# A nanobody against a Cyanophyceae 4'-phosphopantetheinyl transferase superfamily protein

Target: MFQDSVARTKIKGVGVDIASISRIAQLIKNYDRETLTTVFTAGELDYCSSASDLELAYTLCFAIKESVGKALATGLVDIDWHEIEAELNNDRPKICLHGKAHVREQKLGIKKWLVNWWEWECYVLVHVLAV

Starting nanobody, numbered sequentially along the chain: QVQLVESGGGLVQAGGSLRLSCAASERTLGGYIVGWFRQAPGKEREFVAAINLLSGRTDYADSVKGRFTISRDNNKNTISLQMNSLKPEDTAVYYCAAALLGAAFSNEKKVAHWGQGTQVTVSS

A model of the two together, with the target as the first chain:
């Protein structure tokens, strides 16, 4: 029954992103807090700055936001990036949308997000499904 | 401080092409989304196209998709807008604009820096 439900669930969107850990490390090092808060929520900044591998954590957050933006199919120019929030304090990241991103989520009929990610050398790969 | 200088505007016949350029300071490119707005006489300024300089991602207004292409020059700190299949309704002052990386660029209130604008006139 559960497998049949998942097999019949309509996918509302898909997004894939590959992000460079060194490029994101340069972002967090070289840009001020005003710039960083356009990208990251306060909760993401707090969690990532205290993570044991903070550059990986930031890179994962960034790649999730890019992937979600692709899955929403309108690009990210119509929403602020911090409206896409990644919660990393679990085994699998959780995605929470706010503001206009949430409105878009509702219009597309998206009920939940499935997130997979992998680290390989200096990159993070993220794959998200909107269902 | 970000400085944006547009060039390439002018008069063109309907169906023609025009290429706009925007020169931006090198030190500021990585932290911005950059693009174009336009304002026709008697109308509000509207989003045209954007490029995220960190990711390379581009986005377009529906009215210009398939006709306009935004790009950056890897050897120069220049953002270009190639405008093909121009229509009289594309007549406007075109502004280069920059907003902080994560900002909702299509909202002109989020734009931090504006160019002076360049006139594009499409004759029928």
């Amino acid at each position: 029954m559960f497998q049949d439900s998942v097999a019949r669930t309509k996918i509302k969107g898909v997004g894939v992103d590959i992000a460079s850990i060194s490029r994101i490390a340069q972002l967090i090092k070289n840009y001020d807090r005003e710039t960083l808060t356009t990208v990251f929520t306060a909760g993401e900044l707090d969690y990532c700055s205290s993570a044991s591998d903070l550059e990986l954590a930031y890179t994962l957050c960034f790649a999730i936001k890019e992937s979600v933006g692709k899955a929403l199919a309108t690009g990210l120019v119509d929403i602020d990036w911090h409206e896409i929030e990644a919660e990393l304090n679990n085994d699998r990241p959780k995605i929470c949308l706010h503001g206009k991103a949430h409105v878009r989520e509702q219009k597309l009929g998206i009920k939940k997000w499935l997130v997979n990610w992998w680290e390989w050398e200096c990159y993070v790969l993220v794959h998200v499904l909107a269902v | 401080q970000v400085q944006l200088v547009e060039s390439g505007g002018g008069l063109v016949q309907a169906g023609g092409s025009l290429r706009l350029s925007c020169a931006a300071s090198e030190r500021t490119l990585g932290g911005y989304i950059v693009g174009w707005f336009r304002q026709a006489p008697g109308k509000e300024r509207e989003f045209v196209a954007a490029i995220n300089l960190l990711s390379g991602r581009t986005d377009y207004a529906d009215s210009v998709k398939g006709r306009f292409t935004i790009s950056r020059d890897n050897n120069k700190n220049t953002i270009s807008l190639q405008m093909n299949s121009l229509k009289p309704e594309d007549t406007a002052v075109y502004y280069c604009a920059a907003a902080l990386l994560g900002a909702a660029f299509s909202n002109e209130k989020k734009v931090a820096h504006w160019g002076q604008g360049t006139q594009v006139t499409v004759s029928s």

All structures and binding outcomes here are computed predictions, with no measured affinities behind them.

## CDR3 and CDR2 along the target's surface

Q: In round 1, is G102R predicted to bind better than the starting design, our baseline?

A: No, predicted far worse. G102 hydrogen-bonds through its backbone to target T38 and W81. The variant has no reliable pose, suggesting that this close approach leaves no room for arginine.

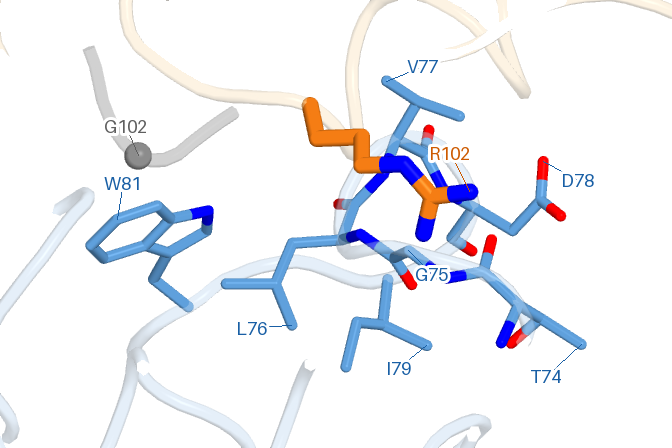
G102R overlaid on the baseline pose near target L76, I79 and W81, with the old side chain gray, the new orange and target residues blue. Throughout, dashed lines are the polar contacts of just the one model drawn; the discussion ignores those that don't recur across predictions.

Q: Would F105A make a stronger or weaker candidate?

A: Much weaker, the prediction suggests. F105 lies against target V77 and shares a backbone hydrogen bond with it. Alanine could make that bond too, so the uncertain docking probably reflects lost hydrophobic bulk.

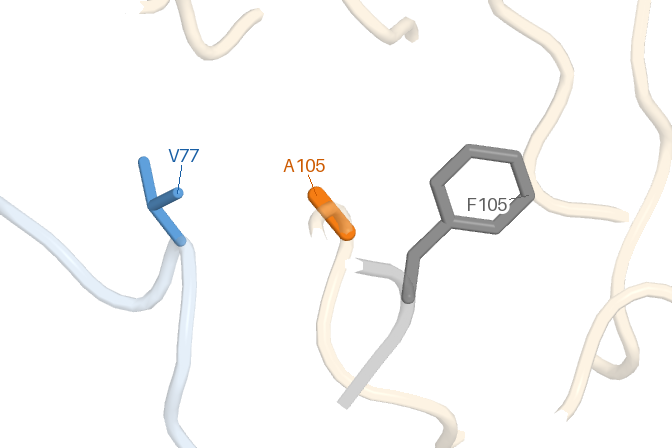
F105A beside target V77.

Q: How does G102Y+A103R compare: better, worse or equivalent?

A: A far worse binder, as modelled, with no convincing placement. A103 only grazes target T38, I79 and D80. Crowding at 102 would echo round 1, but the two mutations cannot be separated.

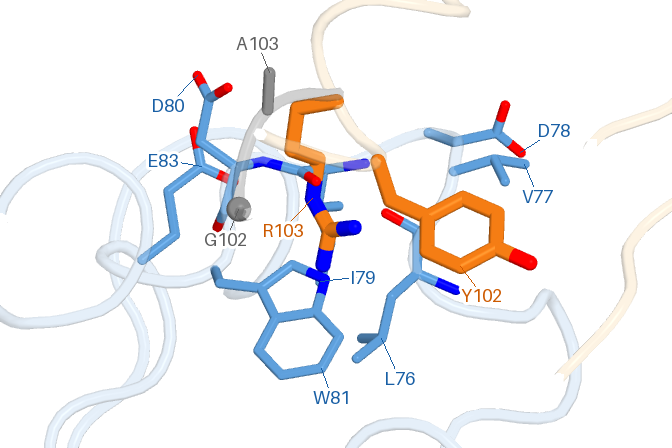
G102Y+A103R overlaid on the baseline pose near target I79, D80 and W81.

Q: Does S55K+L101K improve binding?

A: No, predicted binding falls sharply, and the pose becomes uncertain. S55 hydrogen-bonds to target E66, while L101 rests on target L27 and V39. Burying a charge in that hydrophobic patch is probably costly, though either lysine could be responsible.

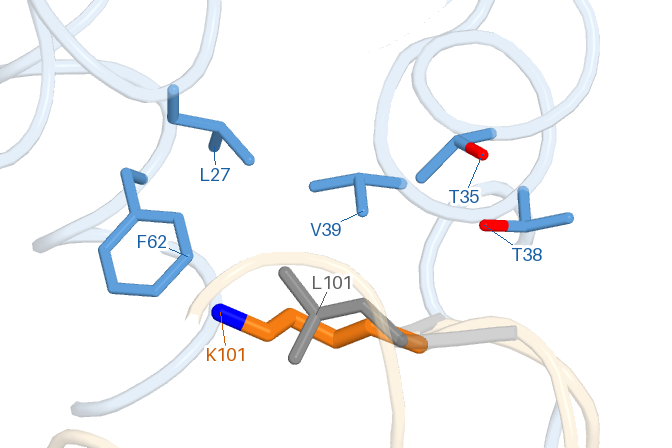
L101K overlaid on the baseline pose near target L27, V39 and F62.

Q: Is L100P predicted to be the better binder?

A: No, predicted comparable. Leucine touches target E34, T35 and T38, and proline keeps only T38, so the other contacts appear dispensable. The baseline stays.

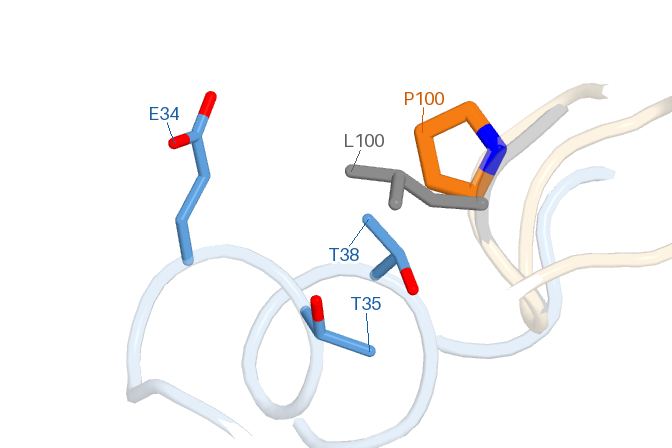
L100P beside target E34, T35 and T38.

Q: Would D59W be a stronger or weaker candidate?

A: Far weaker, it seems from the modelling. D59 sits against target V77. Although valine suits hydrophobic partners, tryptophan may simply be too large here, and no dependable pose emerges.

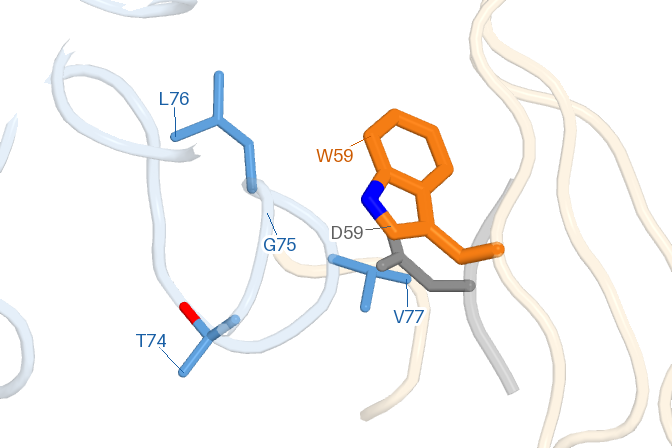
D59W near target G75, L76 and V77.

Q: Is S106Y better, worse or equivalent?

A: Much worse in the prediction. S106 nestles against target V77, hydrogen-bonding to its backbone and to target D78. Tyrosine cannot be docked with confidence, perhaps because its ring carries the hydroxyl too far out.

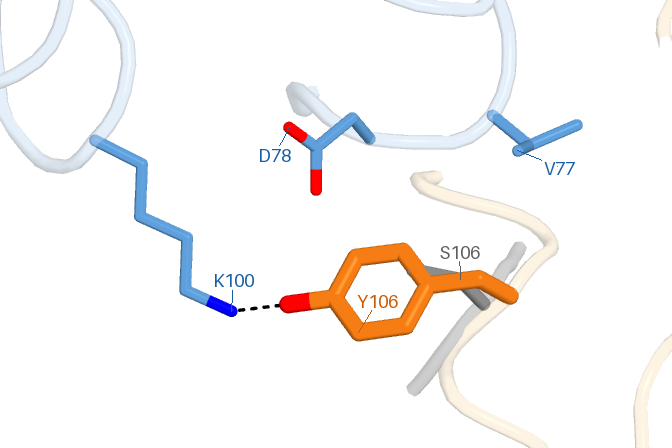
S106Y beside target V77 and D78.

Q: Does A104V help the nanobody bind?

A: No, it is expected to bind far worse. A104 fits against target I79 and D80, with a backbone hydrogen bond to D80. The valine variant finds no trustworthy pose, implying that even a small branch crowds this spot.

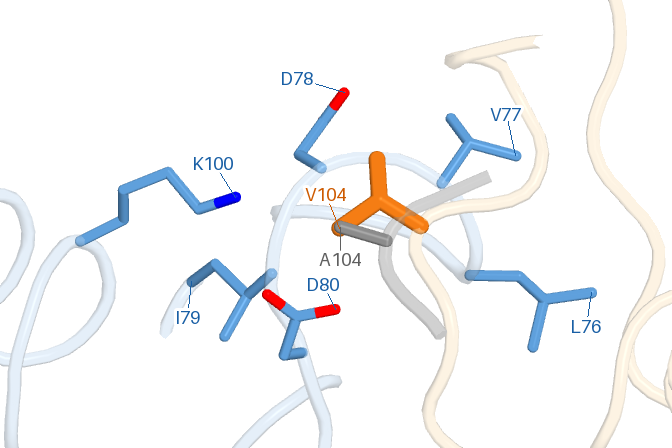
A104V near target D78, I79 and D80.

## CDR1 and CDR2 at the target's helices

Q: Is G30I+R57Y predicted to bind better?

A: Yes, predicted better, and it becomes the baseline. G30 only brushes target Y31, whereas isoleucine reaches target R23 and Q26. R57 forms a salt bridge with target E66 and touches G75; tyrosine instead lies against target K70. Binder L54 also gains target I24, and binder L101 a backbone hydrogen bond to target T38. The added packing may outweigh both the lost bridge and a new proximity between the positive charges of binder R72 and target R23. Neither mutation can be credited alone.

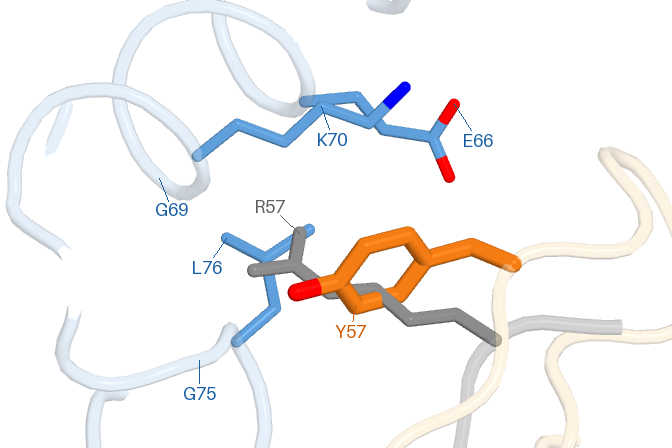
R57Y near target E66, K70 and G75.

Q: Would L54V be stronger or weaker?

A: Neither; its predicted binding is equivalent. Valine gives up target R23 and L27 but keeps I24 and F62, which may be the hydrophobic contacts that matter. L54 stays.

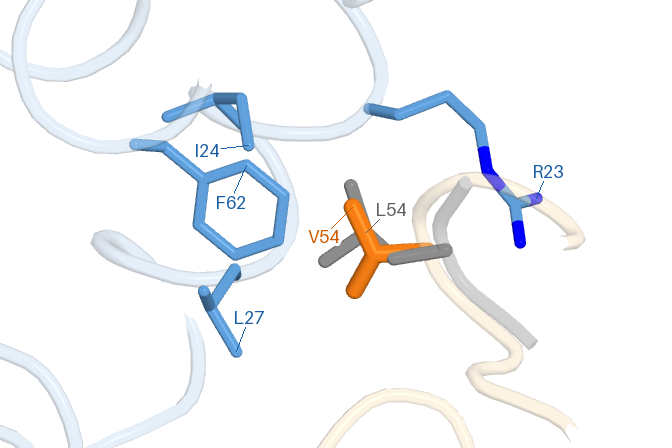
L54V among target R23, I24, L27 and F62.

Q: How does N52V fare: better, worse or equivalent?

A: A better binder by prediction, and it is carried forward. N52 hydrogen-bonds to target E66, while valine packs against target W81, suggesting that this site prefers a nonpolar group. Binder S55, Y57 and D59 gain contacts with target F62, E66 and the L76 backbone, respectively, although binder F105 stops packing against target V77.

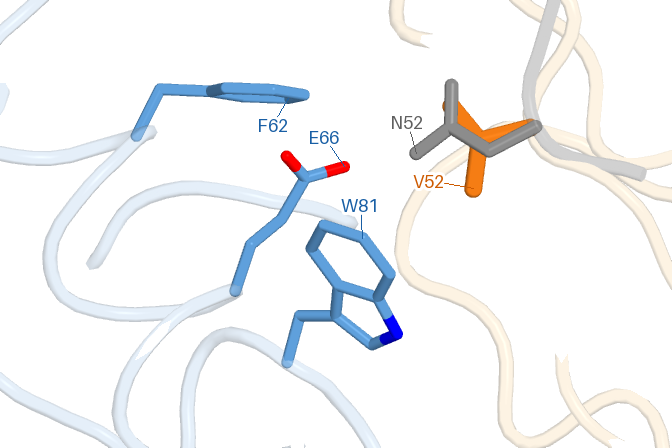
N52V near target F62, E66 and W81.

## CDR3 and CDR2 around the hydrophobic patch

Q: Does L100Y+K110V strengthen binding?

A: No, modelled binding is far worse. L100 rests on target T35 and T38, and K110 forms a salt bridge with target D80. Neither replacement holds a steady contact, the nanobody shifts, and binder A104 no longer packs against D80. The lost bridge, tyrosine's bulk or both could explain it.

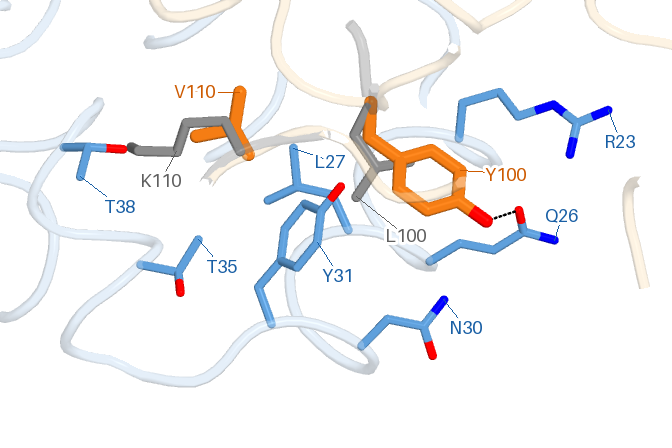
L100Y+K110V near target Y31, T35 and T38, with the old binder overlaid on the new pose.

Q: Is L101F predicted to be an improvement?

A: No, predicted far worse. Leucine now touches target L27, V39, F62 and W81. Phenylalanine keeps L27, V39 and the backbone bond to target T38, but loses F62 and W81. Binder D59 and L100 also lose contacts, with target L76 and T38, respectively. Shape apparently matters as well as hydrophobicity.

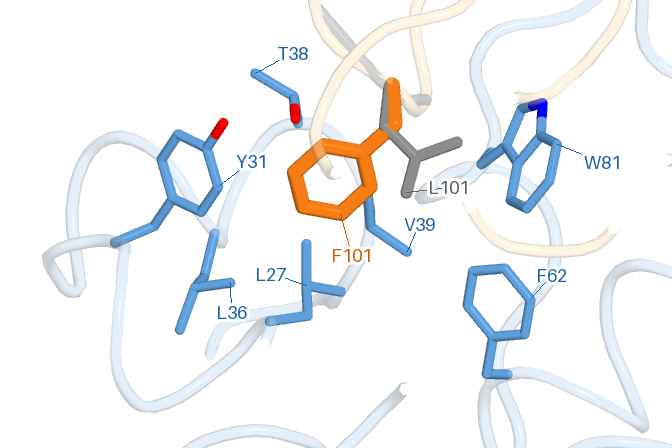
L101F among target L27, V39, F62 and W81.

Q: Would Y57S+A103K be a stronger or weaker candidate?

A: Neither; it seems equivalent in the models, so the baseline holds. Serine trades tyrosine's packing on target E66, K70 and L76 for a hydrogen bond to E66. Lysine, like alanine, only skims the target, and binder F105 regains its packing on target V77. Both positions look tolerant, unless the effects cancel.

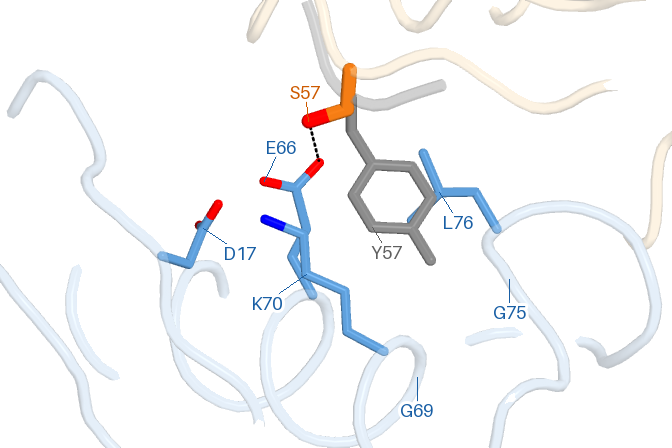
Y57S near target E66, K70 and L76.

Q: Is S55P better, worse or equivalent?

A: Far worse, as computed. Serine touches target F62 and hydrogen-bonds to target E66; proline merely rests against E66. Binder L54 loses target I24, and binder D59 its bond to target L76, so proline may also distort CDR2.

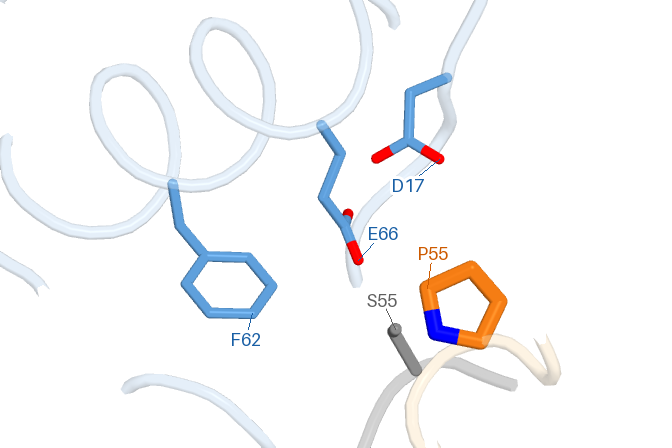
S55P beside target F62 and E66.

Q: Does F105L improve binding?

A: No, predicted binding stays about the same, and F105 remains. Both residues make the backbone hydrogen bond to target V77. Binder Y57 and S106 gain packing on target W81 and D78, respectively, while binder L101 loses target L27. Given round 2, bulk seems to matter here more than aromaticity, perhaps by supporting the loop.

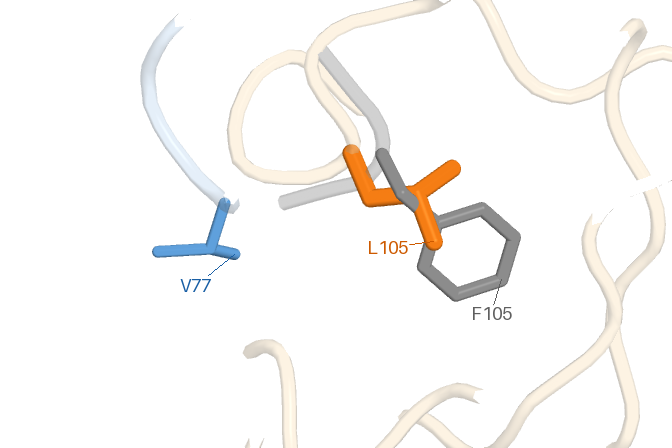
F105L beside target V77.

Q: Is L54F+Y57W predicted to be the better binder?

A: No, predicted worse. Phenylalanine keeps leucine's partners and adds a backbone hydrogen bond to target R23. Tryptophan keeps target K70 and L76 but loses E66. Binder I30 and S55 lose their packing on target Q26 and F62, respectively. The larger rings may fit less snugly, even though binder F105 regains packing on target V77 and binder R72 moves away from target R23. Neither mutation is isolated.

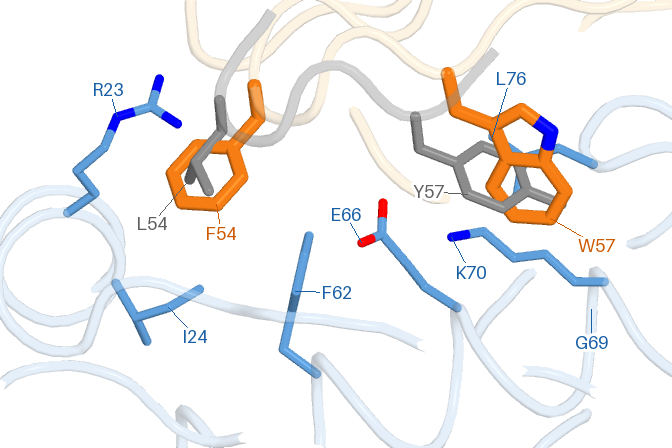
L54F+Y57W near target R23, F62, E66 and K70.

## The whole interface

The best design carries G30I+N52V+R57Y. It has a confidently modelled interface and is predicted to bind far better than the start.

Its sequence: QVQLVESGGGLVQAGGSLRLSCAASERTLIGYIVGWFRQAPGKEREFVAAIVLLSGYTDYADSVKGRFTISRDNNKNTISLQMNSLKPEDTAVYYCAAALLGAAFSNEKKVAHWGQGTQVTVSS

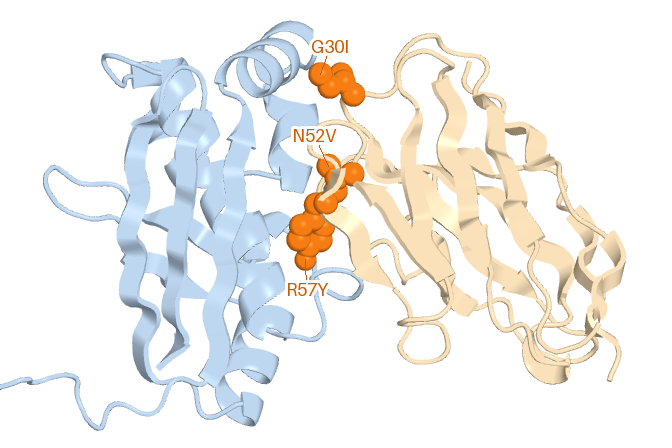
The final complex, with the target pale blue, the binder pale orange and the G30I+N52V+R57Y side chains as orange spheres.

The predictions favor a close-fitting CDR3 whose backbone hydrogen-bonds to target T38, V77, D80 and W81. On the binder, that means glycine at 102, alanine at 104, serine at 106 and a sizeable hydrophobic residue at 105. Keeping binder K110 opposite target D80 looks prudent, though it was never changed alone.

The target's hydrophobic patch of I24, L27, V39, F62 and W81 appears to prefer aliphatic binder residues: leucine at 101, valine at 52, and leucine or valine at 54. Binder S55 supplies a hydrogen bond to target E66. Binder I30 and Y57 help as a pair, though 57 also accepts serine alongside A103K.

The predictions argue against enlarging binder positions 59, 102, 104 and 106, shrinking 105 to alanine, or placing proline at 55 or phenylalanine at 101.